An arginine stands out among the leucines and methionine of one helical stretch of bacterial uL10, a protein of the large ribosomal subunit. This is the surface facing our two-helix minibinder of 73 residues. All structures and binding effects here are computed, and only experiments could confirm them.

The target: MRLAITRQRKEELVAKYTEELQQSSAVFLTRYQGLSVNEVNALRKKLREADSSFAVVKNTLMKRALEATNLTGIDDLLEGPVGVSFVHGDPPPAAKVLAEFAKETKVLEIKGGLLGENFLDEAAVKDLAELPPMDVLRAQLLGLISAPATQIAGVVASGVRQVVNVVHAYADSGEGEAAAA

The starting binder: GITKKQLRELERLIKRAKELIAEIRALRKELAKQEDKDSPEAKMISAQINEAIMMLQITLAKLKRLLKKIAAQ

Structure prediction before any mutation:
């Protein structure tokens, strides 16, 4: 017969996860089951190089820490064995470590995450992994930040003018009227 | 051609991008008001700006993929 974790130990774990969440710019959730010990060790090392830590969490205690920090959106991802990457530095390098490891091993699954308070699905984490450095990103987006909002679709969708015109006509007609298309 | 679901999603993403741009503009104004750019408050505002910029690029990436898919139909 094996003794269960004491209430005091559970409270210590919740406090630890809460502290990690408060110090993290992002968190990424992965299914790590099926990785070898050597692969997990390599992942830990690469995440440390990206100013991040990796922990296998007790899901019910992690959910309590998320509640304590008013973070929402990832509770449903805490099913089965979950590894959490707590990002202390810049999120894109840490996301890139996970995306590359998932591709190389074909075993690691990115379930999603949080960027600040913003929920990220798997595709969004992969998009984050491919961002250029922040200086470059800020410079690229400066023009968009300064431009009228109607130019957003044009900048993103160069070469798909037909679709952009439909979107603008729909938006200009207002609140869901069927005047467009 | 475009479906009702795709048009609704496109409108949603454009609205989200506009909201993020407005947020970034407001935060940049707040940062400019900070006398000490190294203060904890200024660093927090800078972190919020960086988060919003990353979210904007993710939103723009989703827009690009959706528009590419629509163009292929």
């Amino acid at each position: 017969m094996r003794l269960a974790i004491t209430r005091q130990r559970k409270e210590e774990l919740v406090a630890k996860y809460t502290e990690e969440l408060q110090q993290s710019s992002a968190v990424f959730l992965t299914r790590y089951q099926g990785l070898s010990v050597n692969e997990v060790n390599a992942l830990r090392k690469k995440l440390r190089e990206a100013d991040s830590s990796f922990a296998v969490v007790k899901n019910t205690l992690m959910k309590r820490a998320l509640e304590a920090t008013n973070l929402t959106g990832i509770d449903d991802l805490l099913e089965g064995p979950v590894g959490v990457s707590f990002v202390h530095g810049d999120p894109p390098p840490a996301a890139k470590v996970l995306a590359e490891f998932a591709k190389e091993t074909k075993v690691l699954e990115i379930k999603g995450g949080l960027l600040g308070e913003n929920f990220l699905d798997e595709a969004a984490v992969k998009d984050l992994a491919e961002l250029p450095p922040m200086d470059v990103l800020r410079a690229q987006l400066l023009g968009l930040i300064s431009a009228p909002a109607t130019q957003i679709a044009g900048v993103v969708a160069s070469g798909v003018r037909q679709v952009v015109n439909v979107v603008h006509a729909y938006a200009d007609s207002g609140e869901g009227e069927a005047a467009a298309a | 051609g475009i479906t009702k679901k795709q048009l609704r999603e496109l409108e949603r993403l454009i609205k989200r991008a506009k909201e993020l741009i407005a947020e970034i503009r407001a935060l940049r104004k707040e940062l400019a008001k900070q006398e000490d750019k190294d203060s904890p408050e200024a660093k927090m505002i800078s972190a919020q700006i960086n988060e919003a910029i990353m979210m904007l690029q993710i939103t723009l990436a989703k827009l690009k993929r959706l528009l590419k898919k629509i163009a292929a139909q």

That arginine is Arg138. Every residue named below with a number of 90 or higher is the target's; the rest are the binder's. Its first helix starts out against Ile145, Val167 and Tyr170, and its second runs past Arg138 and a hydrophobic patch around Leu128.

Are L10W and E11R, in the first helix, bad news for binding? Leu10 rests on Val167, and Glu11 has no steady partner. No, predicted binding improves, and both swaps are kept. Trp10 reaches Ala171, Arg11 stays free, and elsewhere Lys18 meets Ile152 and Glu51 hydrogen-bonds to the Gly116 backbone. The larger ring may help, though it is not tested alone.

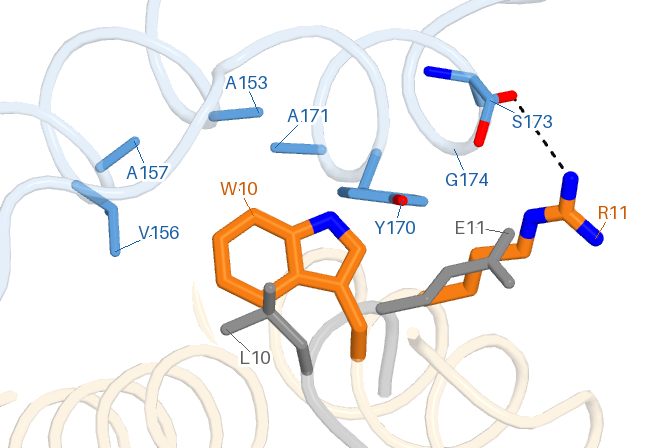
L10W and E11R near Tyr170 and Ala171, with old side chains gray, new ones orange and target residues blue. Dashes in these pictures mark polar contacts in a single prediction; only those that persist from model to model count as bonds in the text.

True or false: Q57V and K64H, in the second helix, weaken binding? Gln57 lies against Leu131 and Leu137, while Lys64 is free. True, the prediction is far worse than for the best design so far, with no reliable placement on the target. Valine may be too short here, and it suits helices poorly.

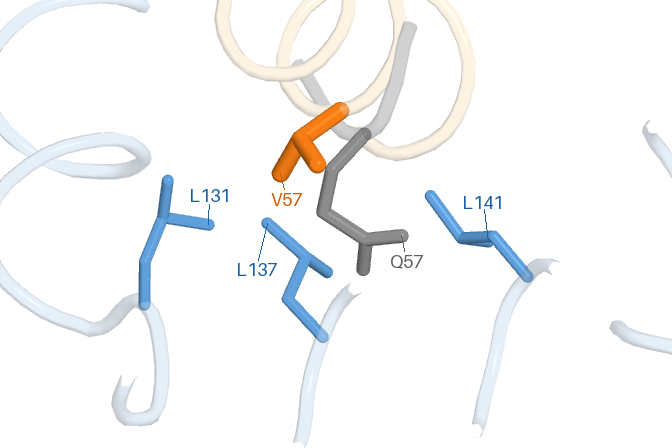
Q57V overlaid on the earlier pose, beside Leu131, Leu137 and Leu141.

How do R11Q, K18F and N50Y affect the binder? Arg11 is free, Lys18 touches Ile152, and Asn50 leans on Met134 while hydrogen-bonding to Arg138. The variant is predicted to underperform badly. The binder shifts, Phe18 still touches Ile152, and Tyr50 bonds to Asp90 instead of Arg138. Ile53 also leaves that arginine, so losing this anchor is a plausible cause.

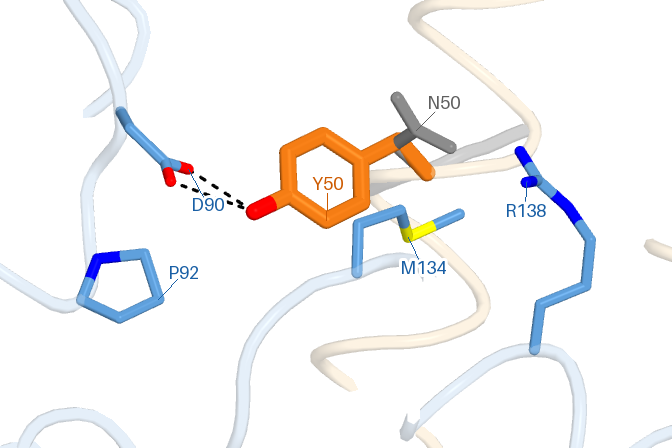
N50Y among Asp90, Met134 and Arg138.

Do L7Q and I24F raise, lower or preserve binding? Leu7 grazes Tyr170, and Ile24 sits on Ile145. They lower it, in the prediction. Gln7 finds no partner and Phe24 stays on Ile145, but the binder moves and Ile21 loses Leu144 and Ile152. The ring may crowd its neighbors.

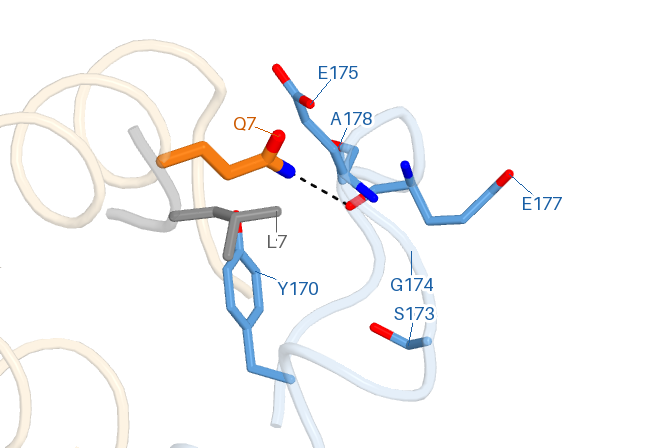
L7Q near Tyr170 and Glu177.

Do I24R and I58W spell trouble? Ile24 touches Ile145, and Ile58 nestles against Ala124 and Leu128. Yes, predicted binding falls sharply. The binder sits differently, with Arg24 over at Tyr170 and Trp58 on Leu120 and Ala124. Either charge or bulk could disrupt these close hydrophobic fits.

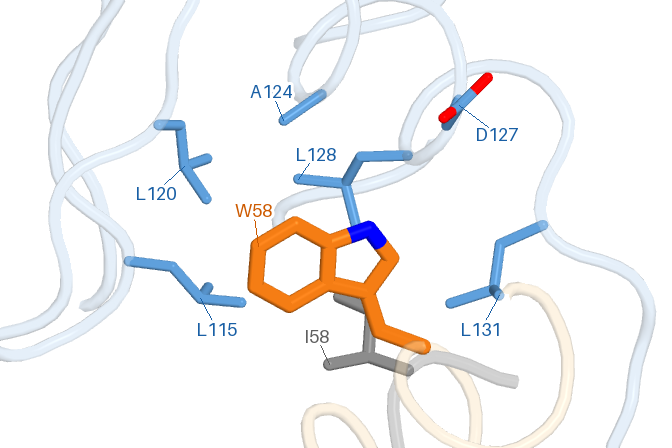
I58W among Leu120, Ala124 and Leu128.

True or false: I2P and Q57E cost binding? Ile2 is free in the opening loop, and Gln57 touches Leu131 and Leu137. False, predicted binding is about the same, and neither is kept. Pro2 meets Tyr170, and Glu57 retains both leucines, suggesting that reach matters more here than charge.

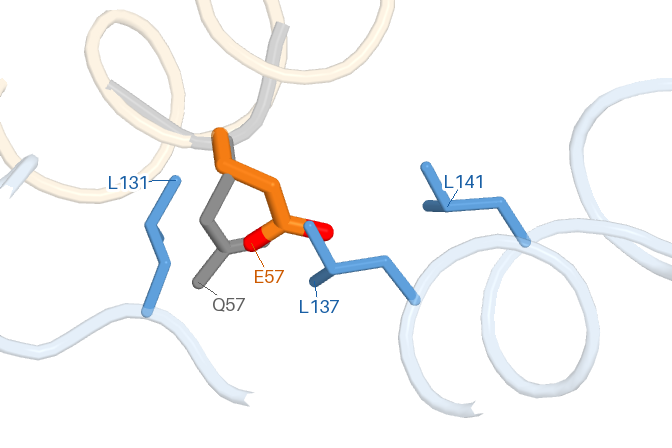
Q57E beside Leu131 and Leu137.

What is the effect of L56A, K64E and K68R, all in the second helix? Leu56 touches Leu141, and neither lysine has a steady partner. The variant is expected to fall far behind. Ala56 still meets Leu141 and Glu64 brushes Met134, but the binder shifts and loses first-helix contacts with Leu144, Ile145 and Ile152. Alanine may leave too little support between the helices.

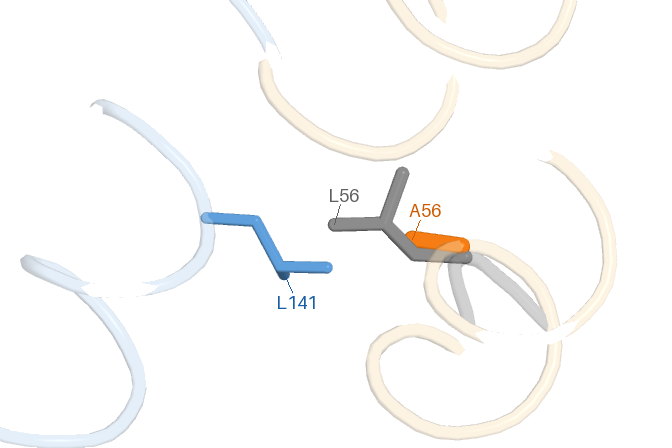
L56A beside Leu141, with the earlier binder overlaid on the new pose.

Does binding rise, fall or hold with I14V, Q57N and R65Y? Ile14 now rests on Ala153, Gln57 on its two leucines, and Arg65 forms a salt bridge with Asp127. Predicted binding falls steeply. In a different pose, Val14 only skims Gly159 and Val163, Asn57 keeps the leucines and adds Met134, and Tyr65 touches nothing steadily. The lost charge pair is one likely contributor.

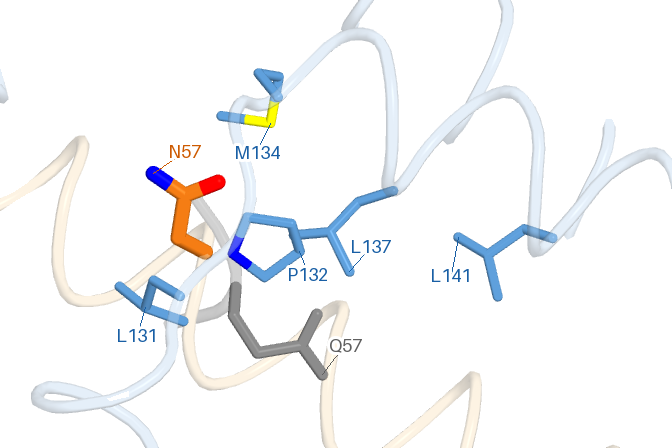
Q57N near Leu131, Met134 and Leu137.

Is it bad news to make K5A, W10L, A26R and Q57M? Lys5 and Ala26 are free, Trp10 touches Ala171, and Gln57 touches the leucines. It is neither good nor bad in the prediction, and none is kept. The binder shifts, Leu10 finds Val163, and Met57 holds both leucines. Tryptophan therefore seems dispensable in this combination.

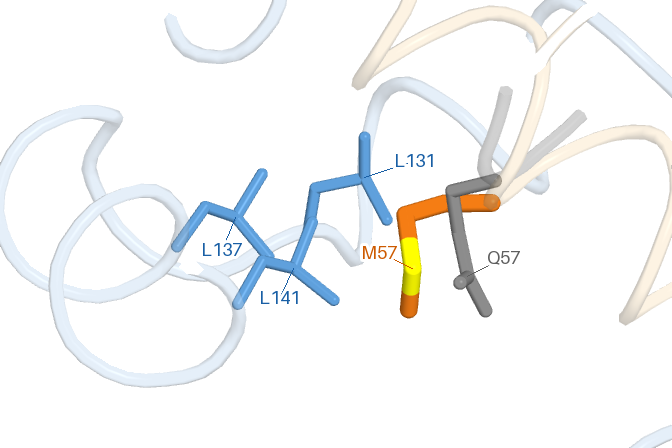
Q57M beside Leu131, Leu137 and Leu141.

True or false: I14Y, N50Y, E51D and L60P leave a weaker binder? Ile14 touches Ala153, Asn50 holds Met134 and Arg138, Glu51 meets Leu115 and Gly116, and Leu60 covers Leu144 and Val156. True, it is predicted to be much weaker, with no dependable pose. Proline in mid-helix is a natural suspect because it interrupts backbone hydrogen bonding, though the other swaps could contribute.

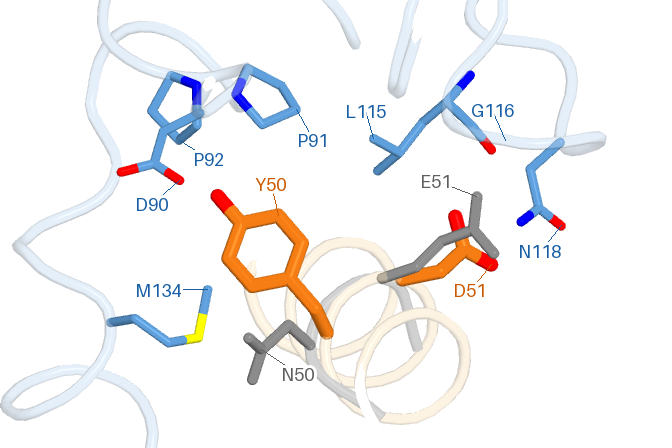
E51D and N50Y overlaid on the earlier pose, near Leu115, Gly116 and Met134.

How does the binder fare with I14Q and K64V? Ile14 lies on Ala153, and Lys64 is free. It is predicted to do far worse, and its position is uncertain. Glutamine may suit this hydrophobic spot poorly. However, every step changing Lys64 has also lost heavily, which its contacts do not explain.

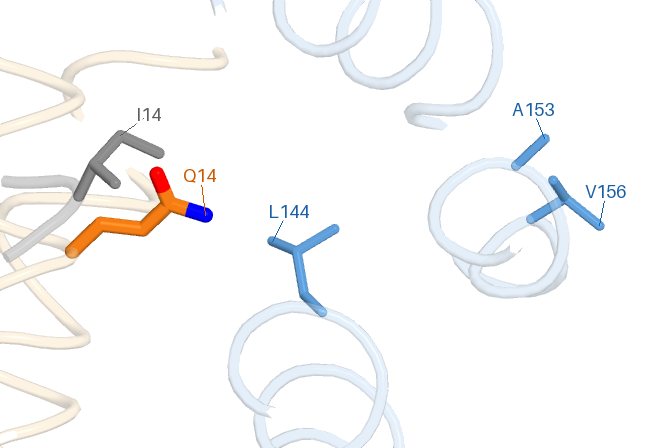
I14Q near Leu144, Ala153 and Val156.

Do I21Y, N50S, M55H and L56S strengthen, weaken or preserve binding? Ile21 touches Leu144, Ile145 and Ile152; Asn50 holds Met134 and Arg138; Met55 covers Leu115, Asn118 and Leu120; and Leu56 meets Leu141. They greatly weaken predicted binding, and no convincing pose emerges. Adding polar groups at three hydrophobic contacts while shortening Asn50 probably disturbs too much.

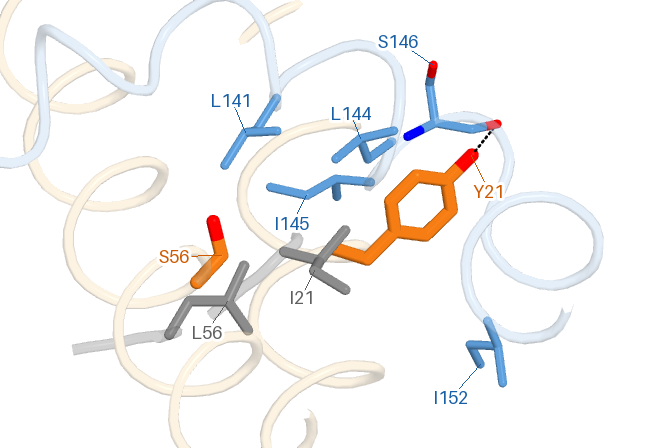
I21Y and L56S near Leu141, Leu144 and Ile145.

Do L7R, R25K, R28F and Q57M do harm? Leu7 grazes Tyr170, Arg25 touches Ile145 and bonds to its backbone and that of Ala147, Arg28 is free, and Gln57 meets the leucines. No, predicted binding improves, and all four are kept. The binder shifts, Phe28 covers Leu142 and Ile145, and Ser46 gains hydrogen bonds to Arg138. Lys25 stays on Ile145, Met57 keeps the leucines, and Arg7 is free. Newly covered hydrophobic surface may outweigh the contacts lost by Lys18 and Ile21.

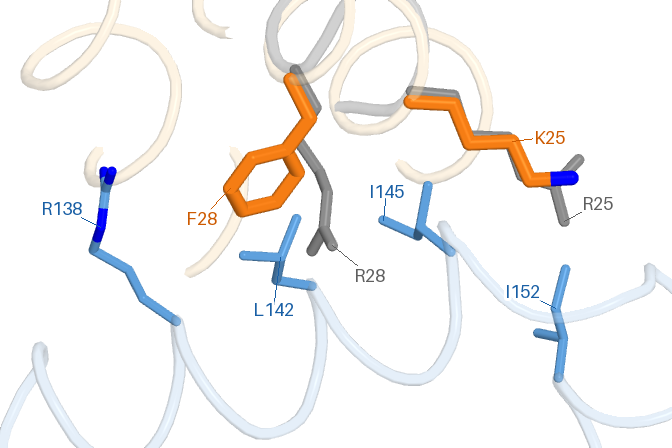
R25K and R28F near Arg138, Leu142 and Ile145, with the earlier binder overlaid on the new pose.

True or false: with R11Q, I58V, L63V and I70V, binding falls below that of the best design so far? Of these residues, only Ile58 has steady partners: Leu120, Ala124 and Leu128. False, it is predicted to bind about as well, and none is kept. Val58 gives up Leu120 while Val63 picks up Val163, so small losses and gains may cancel.

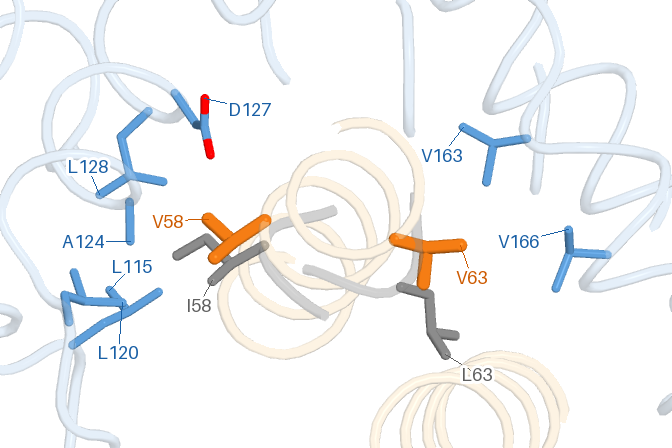
I58V and L63V near Ala124, Leu128 and Val163.

What do I14T, I21F and L56Y do? In the current pose, none of the three old residues steadily touches the target. The variant is predicted to outperform the best design so far, and the swaps are kept. Thr14 meets Val167, Phe21 spans Leu141, Leu144 and Ile145, and Tyr56 reaches Leu141. The rings plausibly fill space that the smaller side chains left open.

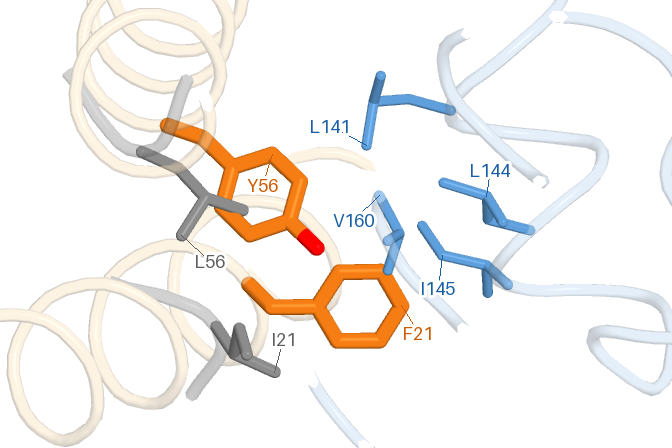
I21F and L56Y against Leu141, Leu144 and Ile145.

Do T14L and M54Y raise, lower or preserve binding? Thr14 touches Val167, and Met54 sits among Pro91, Pro92, Leu115, Leu128, Leu131 and Met134. They roughly preserve predicted binding and are not kept. Leu14 loses its contact, while Tyr54 retains its pocket and adds Leu137, which suggests room for a ring.

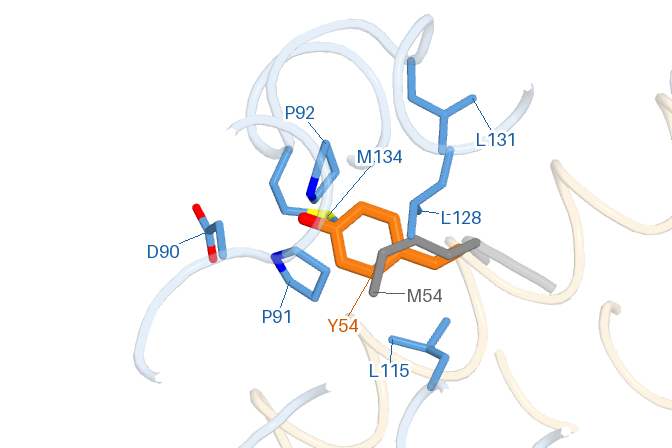
M54Y among Pro91, Pro92, Leu128 and Met134.

The best design overall carries L7R, L10W, E11R, I14T, I21F, R25K, R28F, L56Y and Q57M. It is predicted to bind far better than the start, with a confidently modelled interface.

Its sequence: GITKKQRREWRRLTKRAKELFAEIKALFKELAKQEDKDSPEAKMISAQINEAIMMYMITLAKLKRLLKKIAAQ

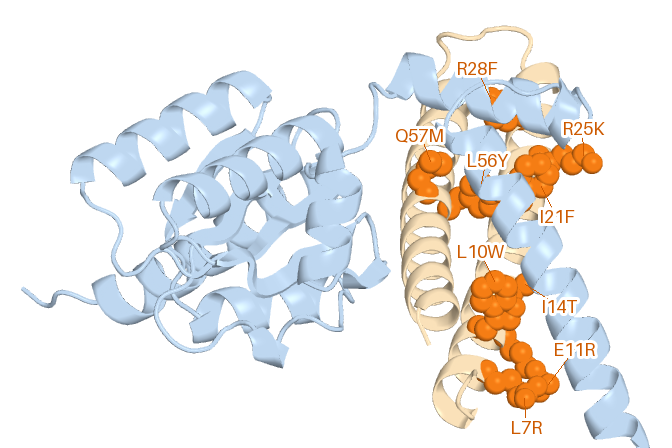
The final complex, with the target pale blue, the binder pale orange and side chains changed from the start as orange spheres.

The predictions favor broad hydrophobic coverage of the target from Leu141 to Ile145, supplied by aromatic rings at binder positions 21, 28 and 56, although no swap was tested alone. Along the second helix, they favor hydrophobic residues at 53, 54, 55 and 58, a long side chain at 57, and isoleucine or valine at 58. Trp10, Thr14, Leu60 and Leu67 cover the target's valines from Val160 to Val167. Polar partners complete the modelled fit: Ser46 and Asn50 for Arg138, Arg16 and Glu51 for Asn118, Arg65 for Asp127, and Arg7 for Glu177.

The predictions discourage combinations that replace Asn50, Lys64 or Arg65, shrink position 56 or 57, put a large or charged residue at 24 or tryptophan at 58, or place proline inside a helix.